# Reshaping a nanobody against a sulfur carrier protein

The starting design was a 122-residue nanobody with no settled way of sitting on its target, the sulfur carrier subunit of molybdopterin synthase from Gammaproteobacteria. Every structure and change in binding described here was computed, not measured at the bench.

Target sequence: MNILFFAALREQLGCAHCDIDLPLPASLATVRAALIQHFPQQAERLAVGHALAAINQTLINDEDTPINSGDEVAFFPPVTGG

Starting nanobody: EVQLVESGGGLVQPGRSLTLSCAASGFMSSDDNIGWYRQAPGKQRELVALIDYGVKFYADSVKGRFTISRDNAKNSIYLQMNSLRPEDTALYYCAKGDYDEDADFGGYYHYWGQGTQVTVSS

Co-folded model of the target and the binder:
Amino acid sequence: MNILFFAALREQLGCAHCDIDLPLPASLATVRAALIQHFPQQAERLAVGHALAAINQTLINDEDTPINSGDEVAFFPPVTGG
Amino acid sequence: EVQLVESGGGLVQPGRSLTLSCAASGFMSSDDNIGWYRQAPGKQRELVALIDYGVKFYADSVKGRFTISRDNAKNSIYLQMNSLRPEDTALYYCAKGDYDEDADFGGYYHYWGQGTQVTVSS
């Protein structure tokens, strides 16, 4: 599956997207765990509470949310206080 | 340095609409991360809508009701809020993200406005 990165995550990871070989359907938590294995040195930036996730351009809080074939998954950096 | 000023808040009845505006000075790029956040009394600040690299994202709670837009000629970002509900009552902020390799925290931070109050009550 292809995963998109936005904002500072593009710069921190050095890419705008990556391709992860993961059987679908899978939970958002499973996708996030697979992504962390792909970028192990960036695990803290990708962890729950740090990277926000969106499925088909809708921001999602629930890590149990299913992701199906054809869904667009994107990750963003956290909101930091001003 | 970017300065952000929100406007357009007010008291409205449920089911009505408001448009929030965020005027910015010194935008760095049309691709910049910028969005709308809100904080209701006693709650944490939450992301409402975001534009990043021209792609728009929305919180599930506002999807289909709110629309974020950008007018580069006016250096402004807008939030069109339709079908307002009492639970949309909050202080609304616009915020712009920026990456600074030289920052003490090695990273990414947001510039925030002072906020505009939206109150939805019958």

A script chose the replacements, building each candidate on the current lead. Residues are numbered sequentially along each chain, not by an antibody scheme.

## Candidate 1: Tyr53Asp, Phe57Ile and Tyr58Asp

With Tyr53Asp, Phe57Ile and Tyr58Asp in its CDR2 loop, the nanobody was predicted to bind much as before. Removing three aromatic rings and adding two negative charges left its placement uncertain, so there were no contacts to interpret. The starting design remained the lead.

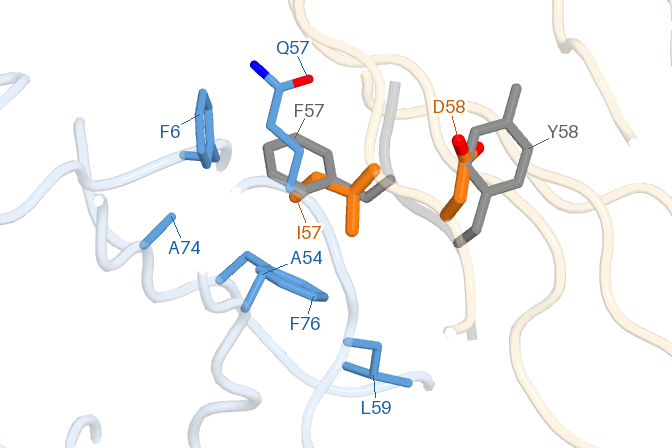
Phe57Ile and Tyr58Asp near target Phe6, Gln57, Leu59 and Phe76, with old side chains in gray, new ones in orange and target residues in blue. Each close-up shows one of several predicted models, with close polar atoms joined by dashes; some don't hold up in repeat predictions, and the text doesn't count them.

## Candidate 2: Asp52Met, Tyr53Asp and Tyr58Asp

Asp52Met, Tyr53Asp and Tyr58Asp improved predicted binding, and a definite pose emerged. Binder Met52 lay against target Phe6, Ala7 and Phe76, a hydrophobic patch that plausibly suits methionine better than a charged aspartate. Binder Asp53 touched target Phe6 and formed a salt bridge with target Arg10, while binder Asp58 made backbone-to-backbone hydrogen bonds with target Gln57 and Leu59.

It is tempting to credit Met52, but this candidate also differed from the first at position 57, so no single replacement was isolated. All three were carried forward.

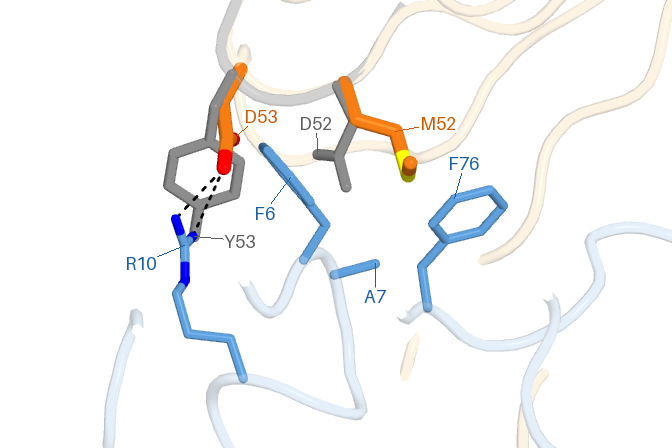
Asp52Met and Tyr53Asp beside target Phe6, Ala7, Arg10 and Phe76.

## Candidate 3: Gly97Leu

The calculations indicated that Gly97Leu, in CDR3, favored complex formation. Glycine had made no lasting contact, whereas leucine reached Val79 in the target's C-terminal tail. Covering that nonpolar side chain probably helped, and binder Tyr99 also gained a hydrogen bond to target Gln12. This candidate became the current lead.

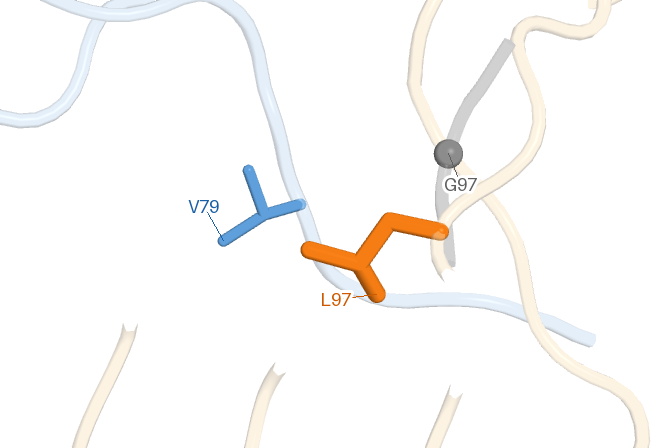
Gly97Leu beside target Val79.

## Candidate 4: Asn33Thr

After Asn33Thr, in CDR1, modelled target engagement was comparable to the current lead's. Asparagine had only grazed target Ala7, and threonine made no consistent contact, so there seemed little to lose. Binder Tyr37 picked up target Val79 and Thr80, and binder Met52 picked up target Pro77, without any net benefit. The lead was unchanged.

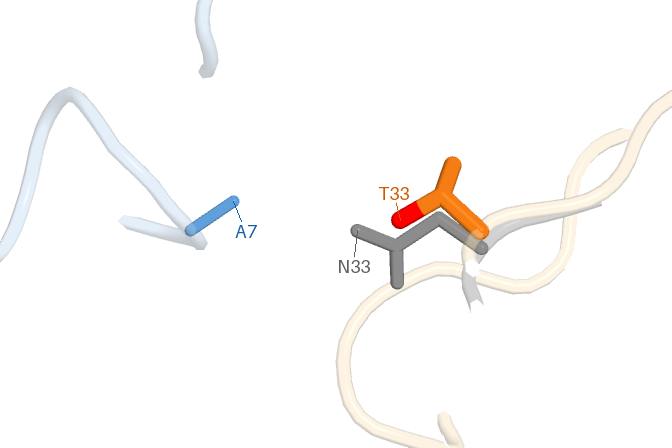
Asn33Thr near target Ala7.

## Candidate 5: Asp53Pro, Leu97Phe, Tyr99Trp and Phe105Trp

With Asp53Pro, Leu97Phe, Tyr99Trp and Phe105Trp, the nanobody was predicted to bind far more loosely and could no longer be placed reliably.

In the lead, binder Asp53 paired with target Arg10 and hydrogen-bonded to the backbone of target Ala7, neither of which a proline side chain can do. Binder Leu97 rested on target Val79, Tyr99 on target Ala8, and Phe105 on target Glu44, Arg45 and His50. Bulkier rings may have crowded these sites, though the four effects could not be separated. None was kept.

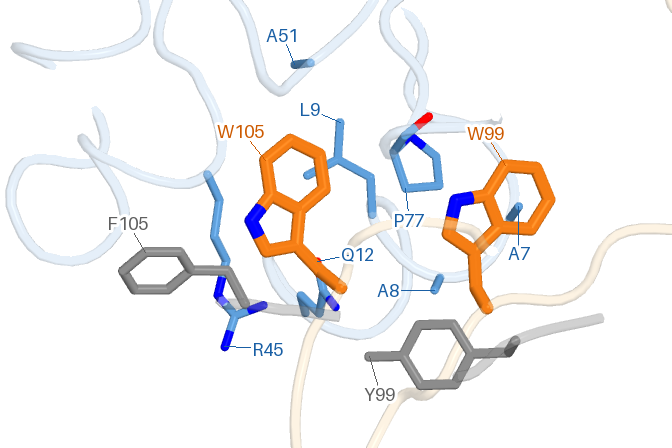
Phe105Trp and Tyr99Trp laid onto the earlier design's pose, near target Ala8, Gln12, Arg45 and Pro77.

## Candidate 6: Phe57Met

Phe57Met weakened predicted binding. The binder's ring had touched target Phe6, Ala54, Gln57, Leu59 and Phe76, and methionine let go of Phe6 and Ala54. Neighboring binder Lys56 also lost its backbone hydrogen bond to target Gln57.

New contacts from binder Leu50 to target Leu59 and from binder Asp58 to target Thr58 did not compensate. A flexible, unbranched chain may fit this hydrophobic patch less well than a stiffer one. The lead kept Phe57.

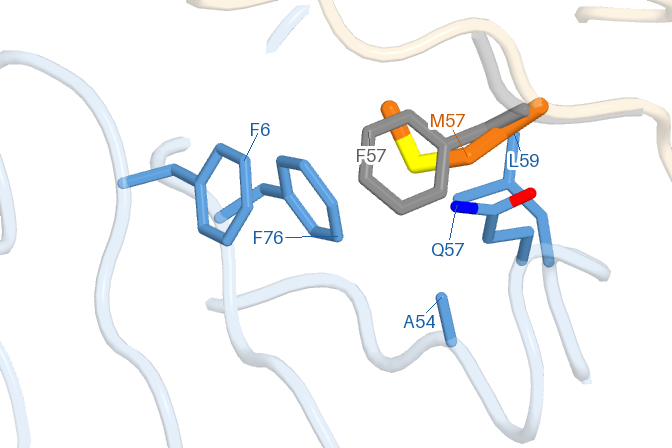
Phe57Met among target Phe6, Ala54, Gln57, Leu59 and Phe76.

## Candidate 7: Asp53Gly, Gly107Asp, Tyr108Ile and Tyr109Trp

In the calculations, Asp53Gly, Gly107Asp, Tyr108Ile and Tyr109Trp strongly disfavored complex formation, and the pose shifted. Glycine at binder position 53 gave up the salt bridge to target Arg10 and the hydrogen bond to target Ala7.

Binder Tyr108 had lain against target Ala7, Pro77 and Val79 and paired backbones with target Pro78, whereas isoleucine merely brushed the tail. Binder Asp107 and Trp109 found no stable partners, and Tyr99 lost its bond to target Gln12. Loosening both CDR2 and CDR3 probably explains the size of the drop. The candidate was discarded.

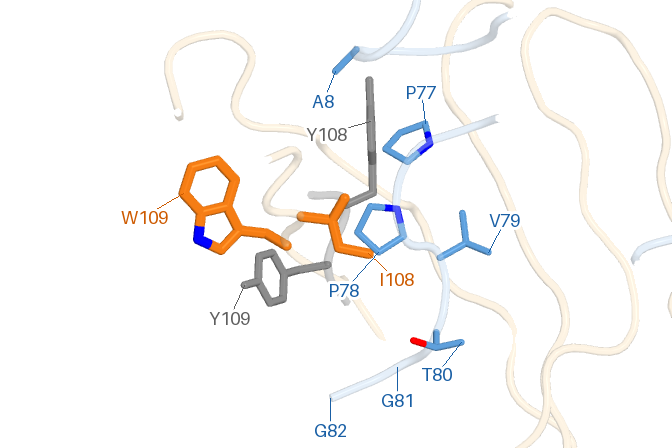
Tyr108Ile and Tyr109Trp near target Ala8 and the stretch from Pro77 to Gly82.

## Candidate 8: Asn33Trp

Asn33Trp left modelled engagement far below the current lead's, with no dependable pose. The original asparagine hardly touched target Ala7, so losing that contact is a poor explanation. Since threonine was tolerated here, a likelier reason is that tryptophan was too large for the space. It was not kept.

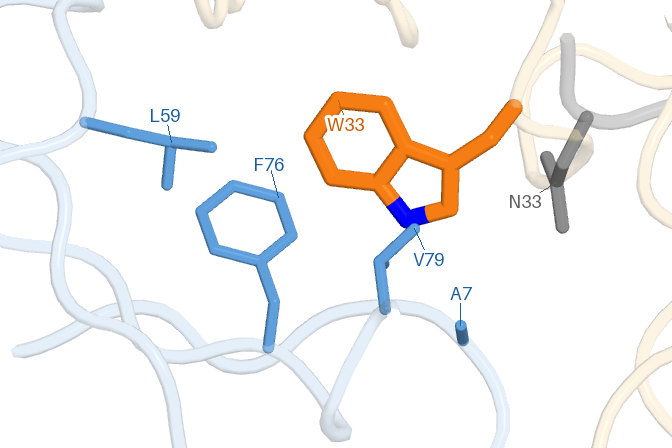
Asn33Trp with target Ala7, Leu59, Phe76 and Val79.

## Candidate 9: Asn33Thr, Lys56Arg, Phe57Ile and Tyr99Met

Carrying Asn33Thr, Lys56Arg, Phe57Ile and Tyr99Met, the nanobody was predicted to bind more tightly.

The replaced residues' own contacts did not explain the gain. Binder Thr33 had no steady partner, and Arg56 kept lysine's backbone hydrogen bond to target Gln57. Binder Ile57 held target Phe6, Leu59 and Phe76 but not Ala54 or Gln57. Binder Met99 stayed on target Ala8 without tyrosine's bond to target Gln12.

Elsewhere, binder Leu50 reached target Val79, binder His110 bonded to that valine's backbone, and binder Asp104 gained a backbone hydrogen bond to target Arg45, while binder Leu47 left target Leu59. The benefit may have come from this wider settling of the interface. All four replacements entered the current lead.

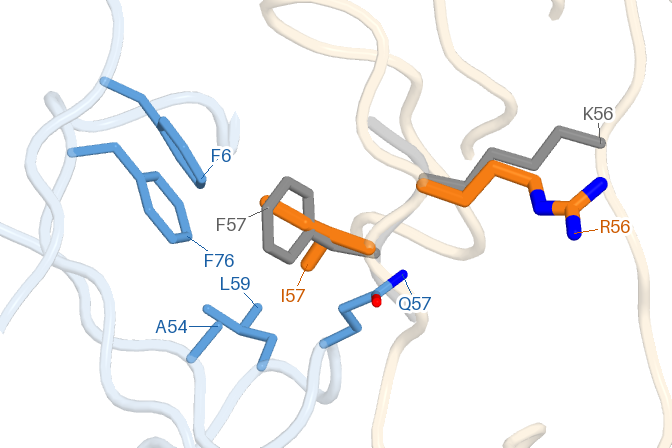
Phe57Ile and Lys56Arg near target Phe6, Ala54, Gln57, Leu59 and Phe76.

## Candidate 10: Asp58Asn, Leu97Ile, Phe105His and Gly106Ser

Together, Asp58Asn, Leu97Ile, Phe105His and Gly106Ser weakened computed binding. Binder Asn58 preserved the pairing with target Gln57 and Leu59, as might be expected for bonds made by the backbone.

In CDR3, however, Ile97 scarcely reached target Val79, and the more polar His105 lost phenylalanine's hold on target Glu44, Arg45 and His50. Binder Ser106 lost glycine's faint contacts, and binder Arg56 and Lys63 lost hydrogen bonds. These losses apparently outweighed some new packing elsewhere, and the lead stood.

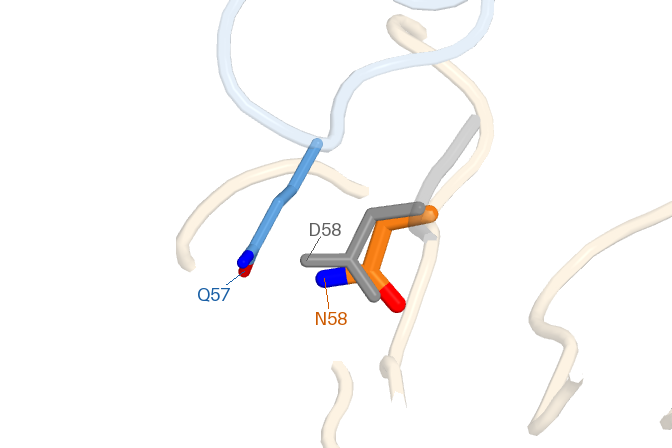
Asp58Asn beside target Gln57.

## Candidate 11: Asp53Asn, Arg56Lys, Phe105Glu and Gly106Ile

The calculations indicated that Asp53Asn, Arg56Lys, Phe105Glu and Gly106Ile heavily disfavored the complex, leaving no trustworthy pose. Binder Asn53 lacked the charge that had paired with target Arg10, and Glu105 put an acid where a ring had lain against target Glu44. Isoleucine also added bulk where glycine had skimmed the target. Any of these could have contributed, and all four replacements were dropped.

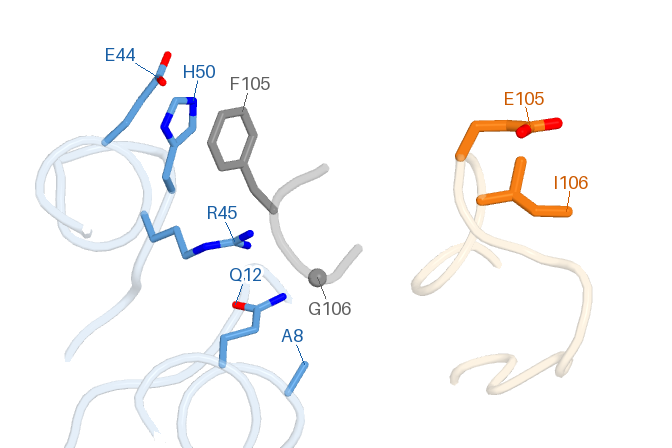
Phe105Glu and Gly106Ile laid onto the earlier design's pose, near target Ala8, Gln12, Glu44, Arg45 and His50.

## Candidate 12: Met52Leu, Ile57Phe and Asp104Glu

With Met52Leu, Ile57Phe and Asp104Glu, predicted engagement roughly matched the current lead's. Binder Leu52 kept target Phe6 and Phe76 but lost Ala7, while the restored ring at binder position 57 regained target Ala54 and Gln57. Binder Glu104 only grazed target Arg45. Small gains and losses may have cancelled, with the hydrophobic patch covered either way. The lead did not change.

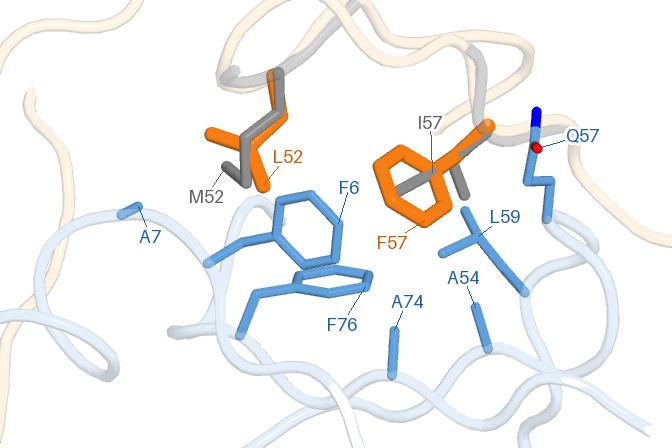
Ile57Phe and Met52Leu near target Phe6, Ala7, Ala54, Gln57, Leu59 and Phe76.

## Candidate 13: Leu97Met, Asp104Tyr and Phe105Glu

The nanobody bearing Leu97Met, Asp104Tyr and Phe105Glu was predicted to bind much more loosely. Binder Met97 still covered target Val79, although binder Tyr108 slipped off it. Binder Tyr104 lost the backbone hydrogen bond to target Arg45, and Glu105 lost the packing against target Glu44, Arg45 and His50.

A glutamate near an arginine might suggest a salt bridge, but none formed. This surface seems to prefer a broad nonpolar face. The candidate was set aside.

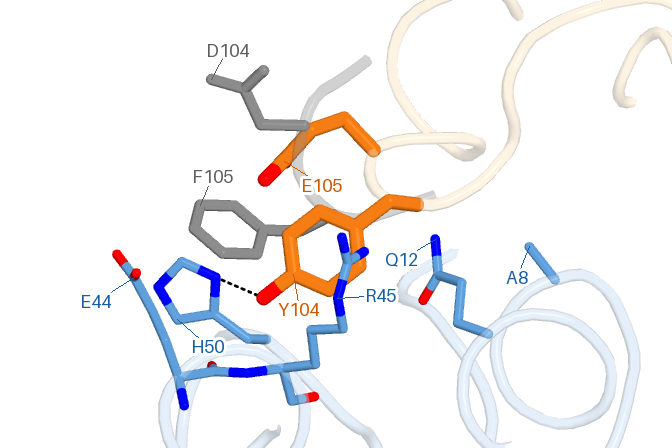
Phe105Glu and Asp104Tyr near target Ala8, Gln12, Glu44, Arg45 and His50.

## Candidate 14: Asp104Glu

Asp104Glu alone had no appreciable effect on predicted binding. Both the negative charge and the hydrogen bond to target Arg45 survived. That bond used the binder's backbone, which may be why a slightly longer side chain mattered so little. The lead kept aspartate.

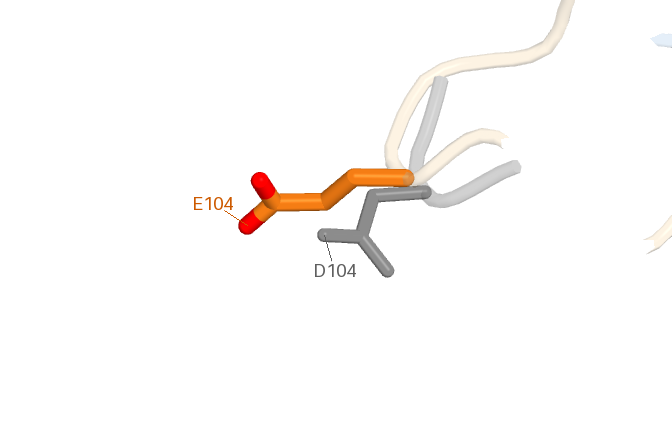
Asp104Glu, with no target residue close enough to be drawn.

## Candidate 15: Met52Phe, Ile57Phe, Asp104Glu and Phe105Leu

By calculation, Met52Phe, Ile57Phe, Asp104Glu and Phe105Leu strongly disfavored complex formation. Binder Phe52 kept methionine's partners and Glu104 kept its backbone bond. Binder Phe57 gained target Ala54 and Gln57 but missed Leu59, binder Leu105 lost target His50, and binder Asp53 lost its hydrogen bond to target Ala7.

These modest changes hardly account for so large a drop. Two rings on the same patch may have crowded each other, or leucine may have been too small at position 105. Nothing was carried forward.

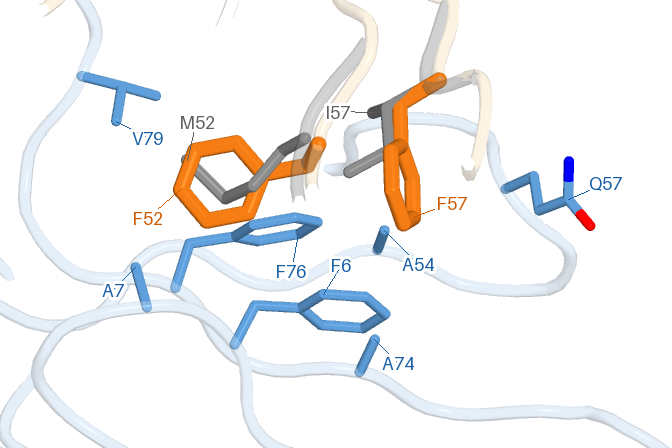
Ile57Phe and Met52Phe near target Phe6, Ala7, Ala54, Gln57 and Phe76.

## Candidate 16: His110Gln

His110Gln left modelled engagement comparable to the current lead's. Histidine had hydrogen-bonded to the backbone of target Val79 and rested on target Gly81, whereas glutamine only brushed target Thr80 and Gly82. Other contacts came and went, and gains such as binder Tyr37 on target Gly81 and binder Met99 on target Ala7 and Pro77 may have offset the losses. Histidine stayed.

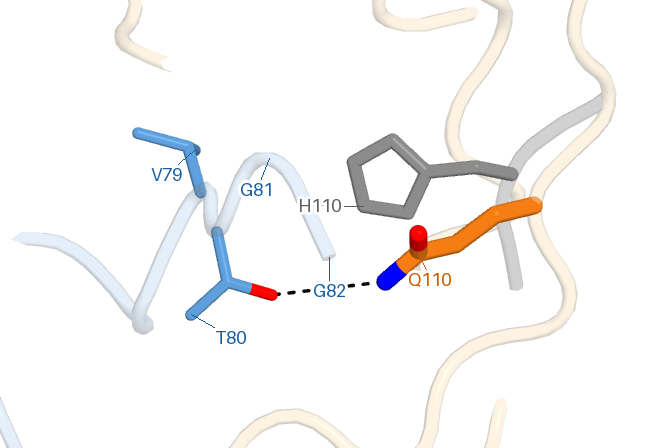
His110Gln beside target Val79, Thr80, Gly81 and Gly82.

## The final design

Candidate 9 was the best overall, carrying Asn33Thr, Asp52Met, Tyr53Asp, Lys56Arg, Phe57Ile, Tyr58Asp, Gly97Leu and Tyr99Met. Its predicted binding was far better than the starting design's, though the modelled interface was only moderately certain.

Final nanobody: EVQLVESGGGLVQPGRSLTLSCAASGFMSSDDTIGWYRQAPGKQRELVALIMDGVRIDADSVKGRFTISRDNAKNSIYLQMNSLRPEDTALYYCAKLDMDEDADFGGYYHYWGQGTQVTVSS

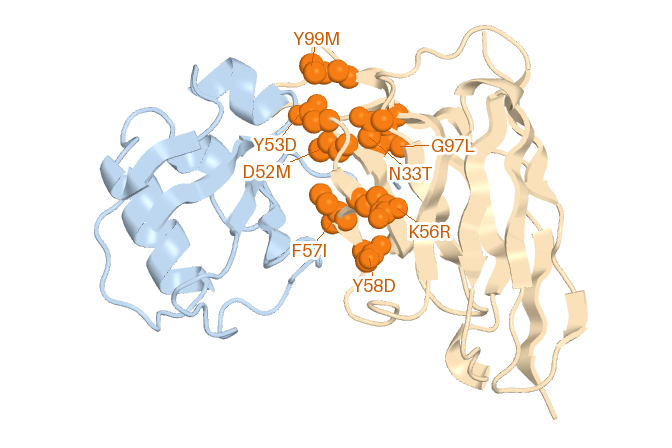
The whole final complex, with the target in pale blue, the binder in pale orange and side chains that differ from the start as orange spheres.

## What this target wants from a binder

The predictions favor a CDR2 that covers target Phe6, Leu59 and Phe76 with hydrophobic side chains: methionine or perhaps leucine at binder position 52, and isoleucine or phenylalanine at 57. At the rim of that patch, they favor aspartate at binder position 53 to pair with target Arg10, and backbone hydrogen bonds from positions 56 and 58 to the target loop around Gln57.

In CDR3, they favor leucine at 97 against target Val79, the one gain traced to a single replacement. They also favor keeping Tyr108 along the target's tail and Phe105 against target Glu44, Arg45 and His50. Binder position 104 tolerated glutamate, and 110 tolerated glutamine.

The predictions argue against tryptophan at binder position 33, methionine at 57 and, more tentatively, phenylalanines at both 52 and 57. Every candidate that replaced binder Asp53, Phe105 or Tyr108 also fared worse. Those replacements always came with others, so their individual costs are unknown, but the modelled contacts favor leaving all three in place.